The target was an acyl-CoA thioester hydrolase from Micrococcaceae, and the binder was a 65-residue minibinder.

Target sequence, possibly one domain of the protein: MITATIRPRIDDLGPAGHVHNTVLPAWFQEARHDLVEKFLTPQADNPLPLMIKEYTVTFHRELVLTPDVEIKIVVEKIGNSSFVLYEQAHQGGLLSCESRVVYIYVGSDNRPAPIPEDLRTYLKQHGAD

Starting binder sequence: SKPMTIKFTFGPRRKEGDKIVHKVKARLTKGDIEVLVPEVFAANKSSQDFLHLATEIALEKLKKQ

Folding the sequences together gives this model.
């Protein structure tokens, strides 16, 4: 499981004191950075062989400046060429936002390709169970 | 208030010159209200920038209803 603590910034707030909805996807992206970085192959023709196929975000409650926001990310599912991240943002112990990201591993032709075994093993280390 | 859900579906990547583009569809729901965002083509930049733009478009459509 990947975890992160986000301290909301004053610039993240609208006039009502709530975090802008567009900020949440950015926080999730930052939290999954290290996972996505494992897929970088800088010397290949396709240095980041991941495509987002589907992204779902659900906003349950407004987030405010305090307390800090706790991010949790798990690898919910691993297919042959795809995997799903389940992402949650909690504030004050309450689920405020959740998302699912479906990634497709692609080859040099930008078509789905099998996830390499070392990366598959890495994904399993962050599984829900 | 009622939960709001935005779902983005991305089509296959294609090269157009030096850019990688794909179709993106978005569906926004809040309670009994559903808004479909028109298909757009996105250059393969930061997915962050695209999701921000698509989210803003969806939210603006919801406010007008």
């Amino acid at each position: 499981m990947i975890t992160a603590t986000i301290r909301p910034r004053i610039d993240d707030l609208g006039p009502a004191g709530h975090v802008h909805n567009t900020v949440l996807p950015a926080w999730f992206q930052e939290a999954r950075h290290d996972l996505v970085e494992k897929f970088l192959t800088p010397q290949a023709d396709n240095p980041l062989p991941l495509m987002i196929k589907e992204y779902t975000v659900t906003f349950h409650r407004e987030l405010v400046l305090t307390p800090d926001v706790e991010i949790k990310i798990v690898v919910e599912k691993i297919g042959n060429s795809s995997f799903v991240l389940y992402e949650q943002a909690h504030q004050g112990g309450l689920l405020s936002c959740e998302s699912r990201v479906v990634y497709i591993y692609v080859g040099s032709d930008n078509r789905p390709a099998p996830i390499p075994e070392d990366l598959r093993t890495y994904l399993k280390q962050h599984g829900a169970d | 208030s009622k939960p709001m859900t935005i779902k983005f579906t991305f089509g296959p990547r294609r090269k157009e010159g030096d850019k990688i583009v794909h179709k993106v569809k978005a569906r926004l729901t809040k309670g009994d209200i559903e808004v479909l965002v028109p298909e757009v083509f996105a250059a393969n930049k930061s997915s962050q920038d695209f999701l921000h733009l698509a989210t803003e478009i969806a939210l603006e459509k919801l406010k007008k209803q």

The site combined a strand with a neighboring helical surface. The binder's first strand paired with the target strand through backbone hydrogen bonds to K53, Y55, V57 and F59, while its helix lay against target T22, A26, Q29 and Y55. All structures and binding outcomes here were predicted by computer, not measured. Each candidate was made from the template, meaning the best design so far, and compared with it.

The first candidate was I6M/R13E. Binder I6 paired its backbone with target V57, while R13, in a loop, hydrogen-bonded to the backbone of target L50 and lay against M51 and N110. When I6M/R13E was modeled, the stability of the complex was essentially unaffected. M6 kept the pairing and added contact with target V57 and F59, E13 only grazed M51 and N110, and binder K45 reached target M51. Gains and losses may have canceled, and neither change was kept.

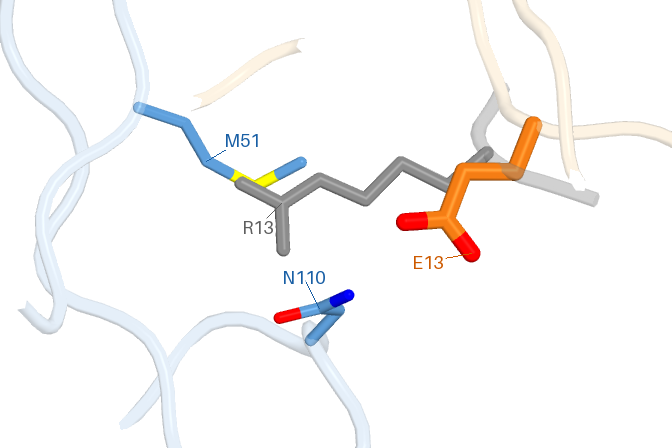
R13E near target M51 and N110, with the old binder laid onto the new pose, the old side chain in gray, the new one in orange and target residues in blue. Dashes in these pictures mark polar contacts in a single prediction; only those that persist from model to model count as bonds in the text.

S47Q lengthened a serine in the binder's helix that just brushed target I52. The variant was predicted to bind about as well as the template. Glutamine rested against I52 and hydrogen-bonded to its backbone, but the cost of ordering a flexible polar side chain may have offset this. The template kept its serine.

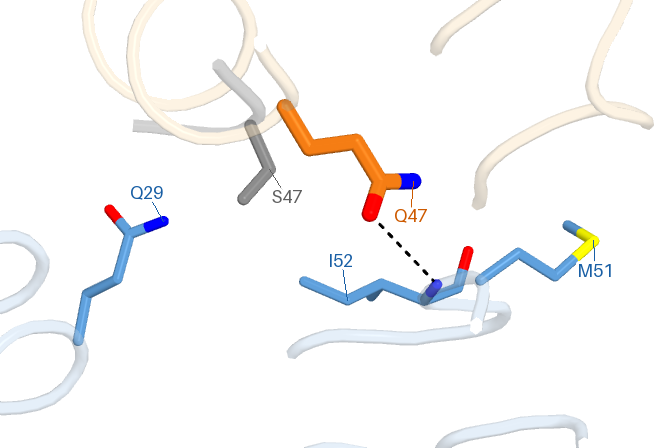
S47Q beside target Q29, M51 and I52.

S46Q altered the adjacent loop serine, which lightly touched target Q29. Its computed effect on binding was neutral. The glutamine found no lasting partner on the target, and the change was set aside.

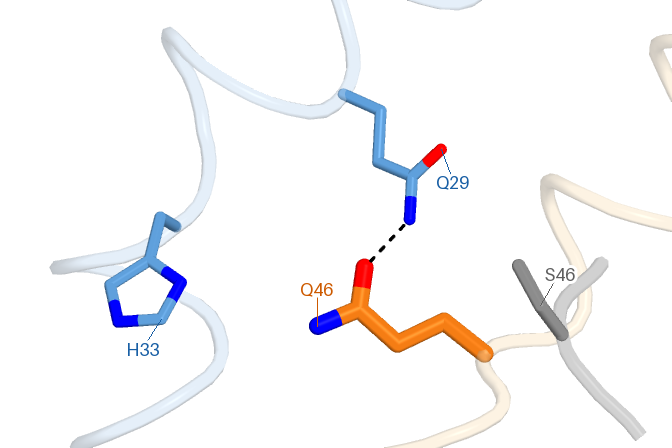
S46Q with target Q29 and H33.

F8P/L59K changed both strand and helix. Binder F8 paired its backbone with target Y55 and packed against it, while L59 skimmed target N21. In the computational screen, the pair was predicted to weaken binding greatly, and no reliable bound structure emerged. Proline lacks the amide hydrogen used in strand pairing, which made it a plausible cause, but the lysine could also have contributed.

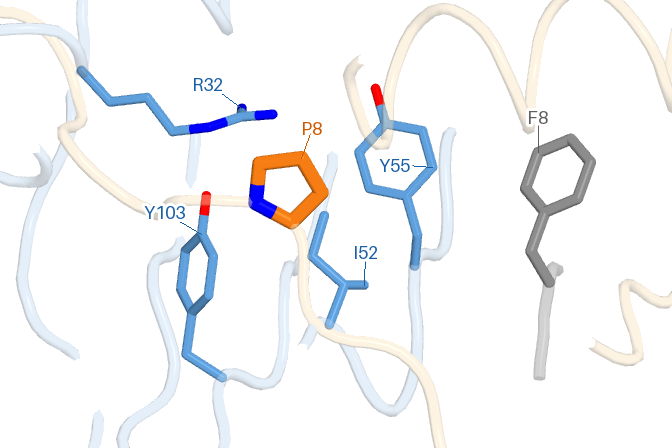
F8P laid onto the earlier design's pose, with target R32, I52, Y55 and Y103.

I6F/T9Q changed two binder strand residues: I6, paired with target V57, and T9, in faint contact with target K53 and E54. When it was modeled, the complex was about as stable as before. F6 preserved the pairing and leaned on target V57 and F59, while Q9 stayed peripheral. Extra contact did not translate into a better design, so the template stood.

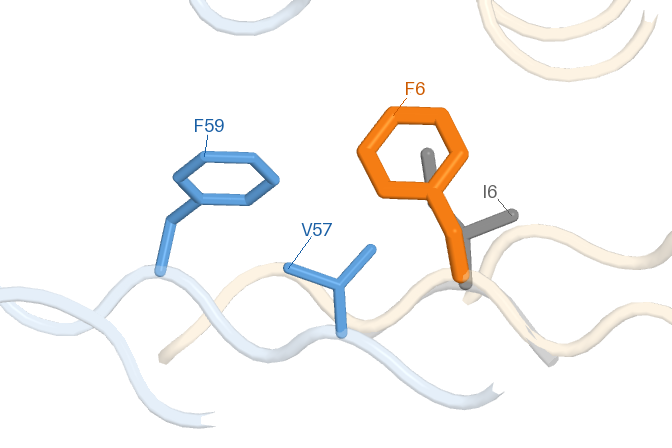
I6F beside target V57 and F59.

Q48N shortened a binder helix residue that lay against target A26 and Q29. This variant was expected to bind about equally well and was not adopted. Asparagine retained only the Q29 contact, suggesting that touching A26 mattered little.

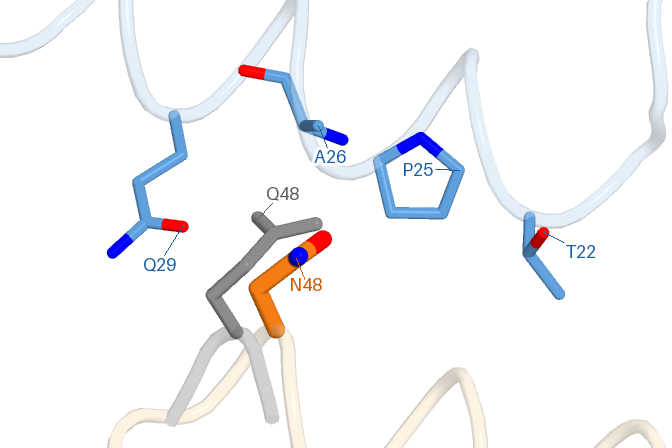
Q48N with target T22, P25, A26 and Q29.

I6S placed a small polar residue at the binder position paired with target V57. The predicted effect on binding was strongly negative, and the binder could not be placed with confidence. Serine can form the same backbone bonds, so the loss probably reflected its lack of hydrophobic bulk or its weaker preference for strands.

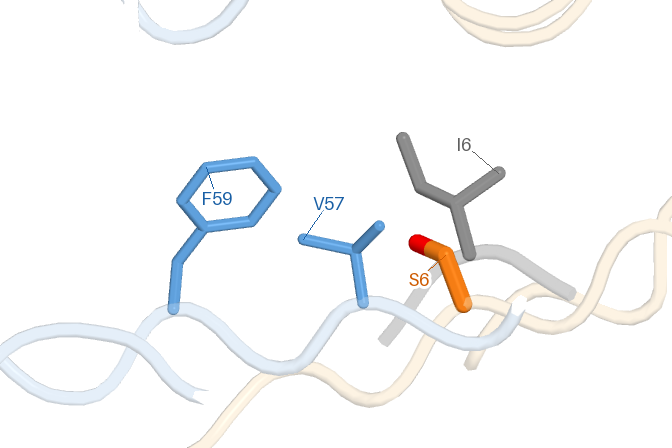
I6S beside target V57 and F59.

F8H/S47Q replaced the binder phenylalanine paired with target Y55 and the serine that brushed target I52. The screen predicted stronger binding, and this candidate became the template. H8 kept the pairing and packing with Y55 and added a hydrogen bond to its backbone. Q47 again engaged target I52, and the backbone of binder F10 gained a hydrogen bond to target K53. Since S47Q alone had been neutral, the gain likely depended on histidine, either by itself or together with glutamine.

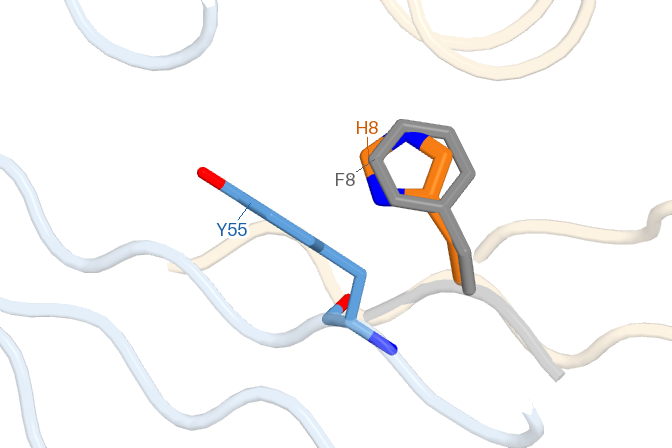
F8H beside target Y55.

R13I replaced the binder arginine that now hydrogen-bonded to target N110 as well as the L50 backbone, and lay against M51 and N110. When it was modeled, the complex was neither stabilized nor destabilized appreciably. Isoleucine kept the packing without those bonds, binder P3 lost contact with target H60, and binder F10 lost its added bond to K53. These interactions appeared dispensable, although R13 stayed in the template.

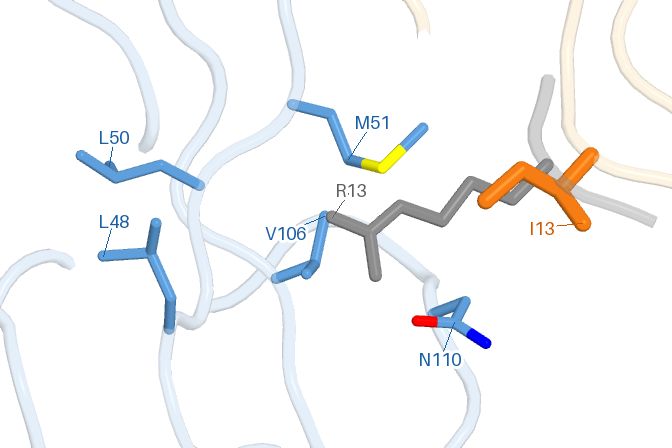
R13I among target L48, L50, M51, V106 and N110.

L59Y introduced an aromatic ring where the binder's helix only skimmed target N21. The variant was predicted to bind far worse and gave no trustworthy complex. So slight a contact did not explain the loss. Leucine may have supported the binder's own fold, which would also fit the earlier result with L59K included.

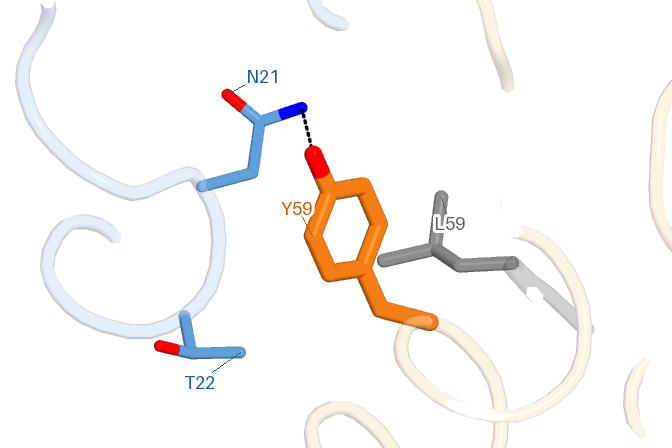
L59Y near target N21 and T22.

Q47Y replaced the binder glutamine that rested on target I52 and bonded to its backbone. The computed effect on binding was sharply negative, leaving no dependable structure to inspect. Because both serine and glutamine had been tolerated, the rigid ring was probably too bulky for this spot.

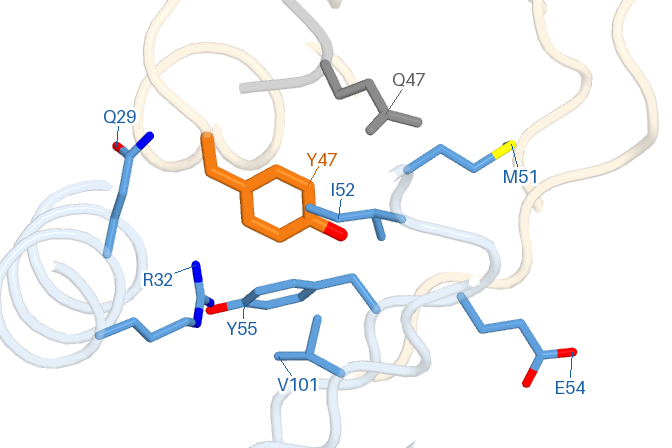
Q47Y laid onto the earlier design's pose, with target Q29, R32, M51, I52 and Y55 among the residues drawn.

L51I moved the branch point of a binder helix side chain that packed against target Y55. In the screen it was predicted to strengthen binding, and it was carried into the template. Isoleucine touched target P25 as well as Y55, and binder Q48 gained a hydrogen bond to the P25 backbone. With size unchanged, the new shape may have seated the helix more snugly.

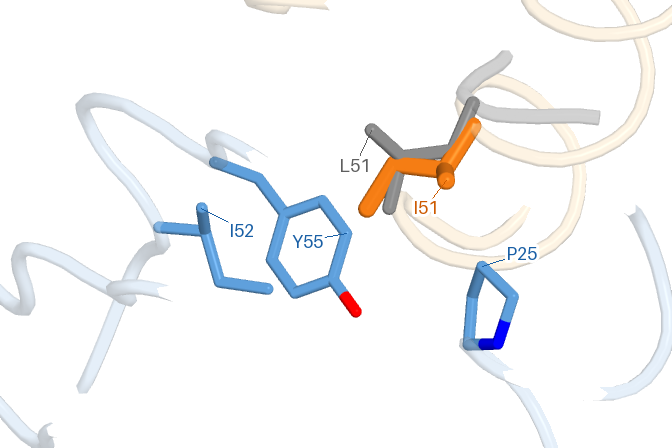
L51I with target P25, I52 and Y55.

K45A trimmed a binder loop lysine that had no persistent contact with the target. When it was modeled, the complex was largely unaffected. Alanine made no steady contact either, consistent with a position outside the interface, and lysine was retained.

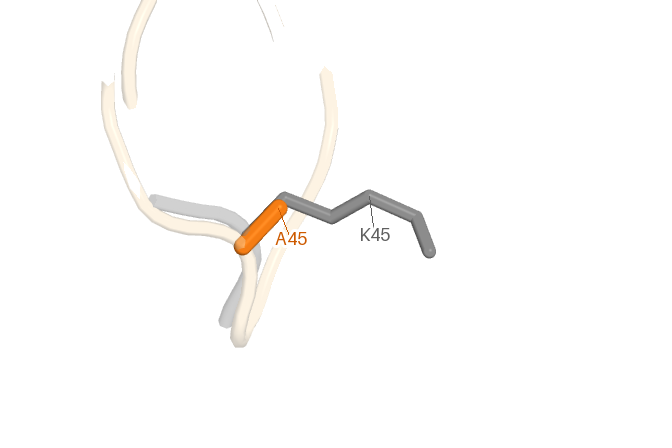
K45A, with no target residue close enough to be drawn.

I6L exchanged isomers at the binder position paired with target V57. The variant was predicted to bind worse and was dropped. The backbone pairing survived, so the contacts offered no explanation. Leucine may have given up isoleucine's strand preference without gaining the packing seen with methionine or phenylalanine.

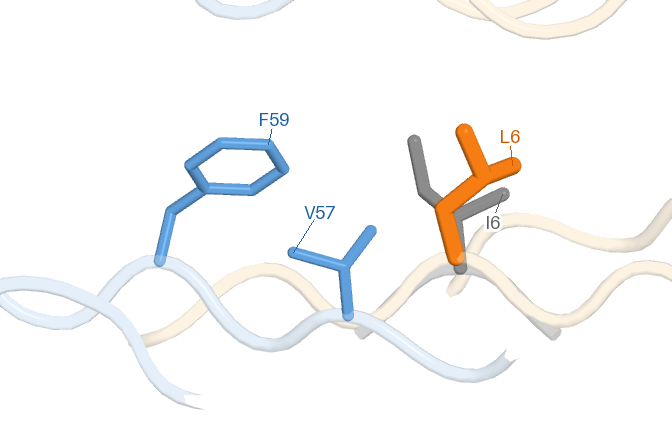
I6L beside target V57 and F59.

H52R changed a binder helix histidine that lay against target T22. Its predicted effect on binding was neutral, and histidine stayed. Arginine made the same contact, and its charge apparently added nothing useful.

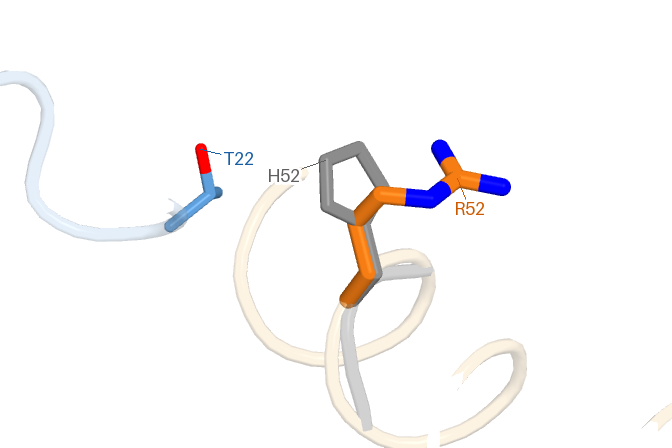
H52R beside target T22.

F50L reduced the size of a binder helix residue that made no sustained contact with the target. The screen predicted stronger binding, and the change entered the template. Leucine did not engage the target either, so the benefit was presumably indirect, perhaps through packing within the binder.

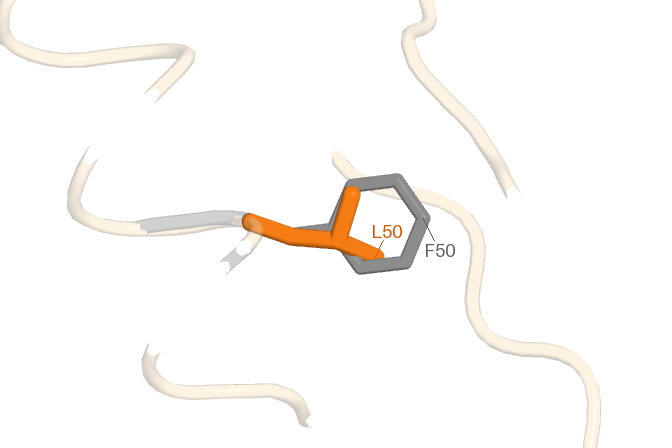
F50L, with no target residue close enough to be drawn.

The best design overall carried F8H/S47Q/F50L/L51I. It had a confidently modeled interface and was predicted to bind far better than the starting design.

Final binder sequence: SKPMTIKHTFGPRRKEGDKIVHKVKARLTKGDIEVLVPEVFAANKSQQDLIHLATEIALEKLKKQ

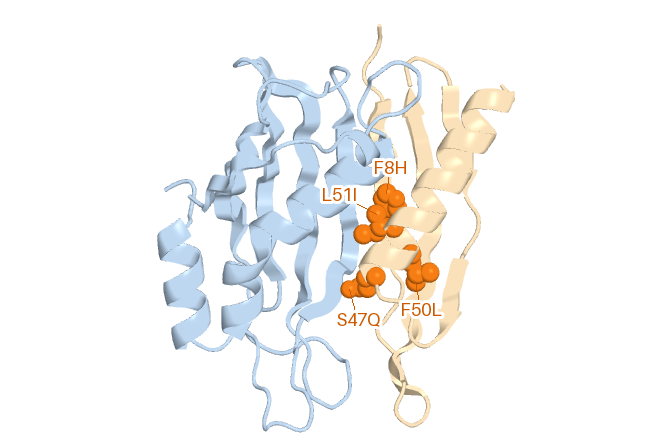
The whole final complex, with the target in pale blue, the binder in pale orange and side chains that differ from the start as orange spheres.

Taken together, the predictions favored a binder strand that paired M4, I6, H8 and F10 with target F59, V57, Y55 and K53, supported by a hydrogen bond from T5 to target T58 and a salt bridge from K7 to target E54. Position 6 suited isoleucine, with methionine and phenylalanine tolerated in double changes. Position 8 suited histidine, a ring able both to pack and to hydrogen-bond, at least alongside Q47.

On the binder's helix, the favored design had glutamines at 47 and 48 reaching the backbones of target I52 and P25, isoleucine at 51 against target Y55, and H52 and T55 against target T22. Leucine was preferred at binder positions 50 and 59 despite little or no target contact, whereas loop positions 13, 45 and 46 accepted the changes tried. The predictions argued against serine or leucine at 6, tyrosine at 47 or 59, and probably proline within the pairing strand.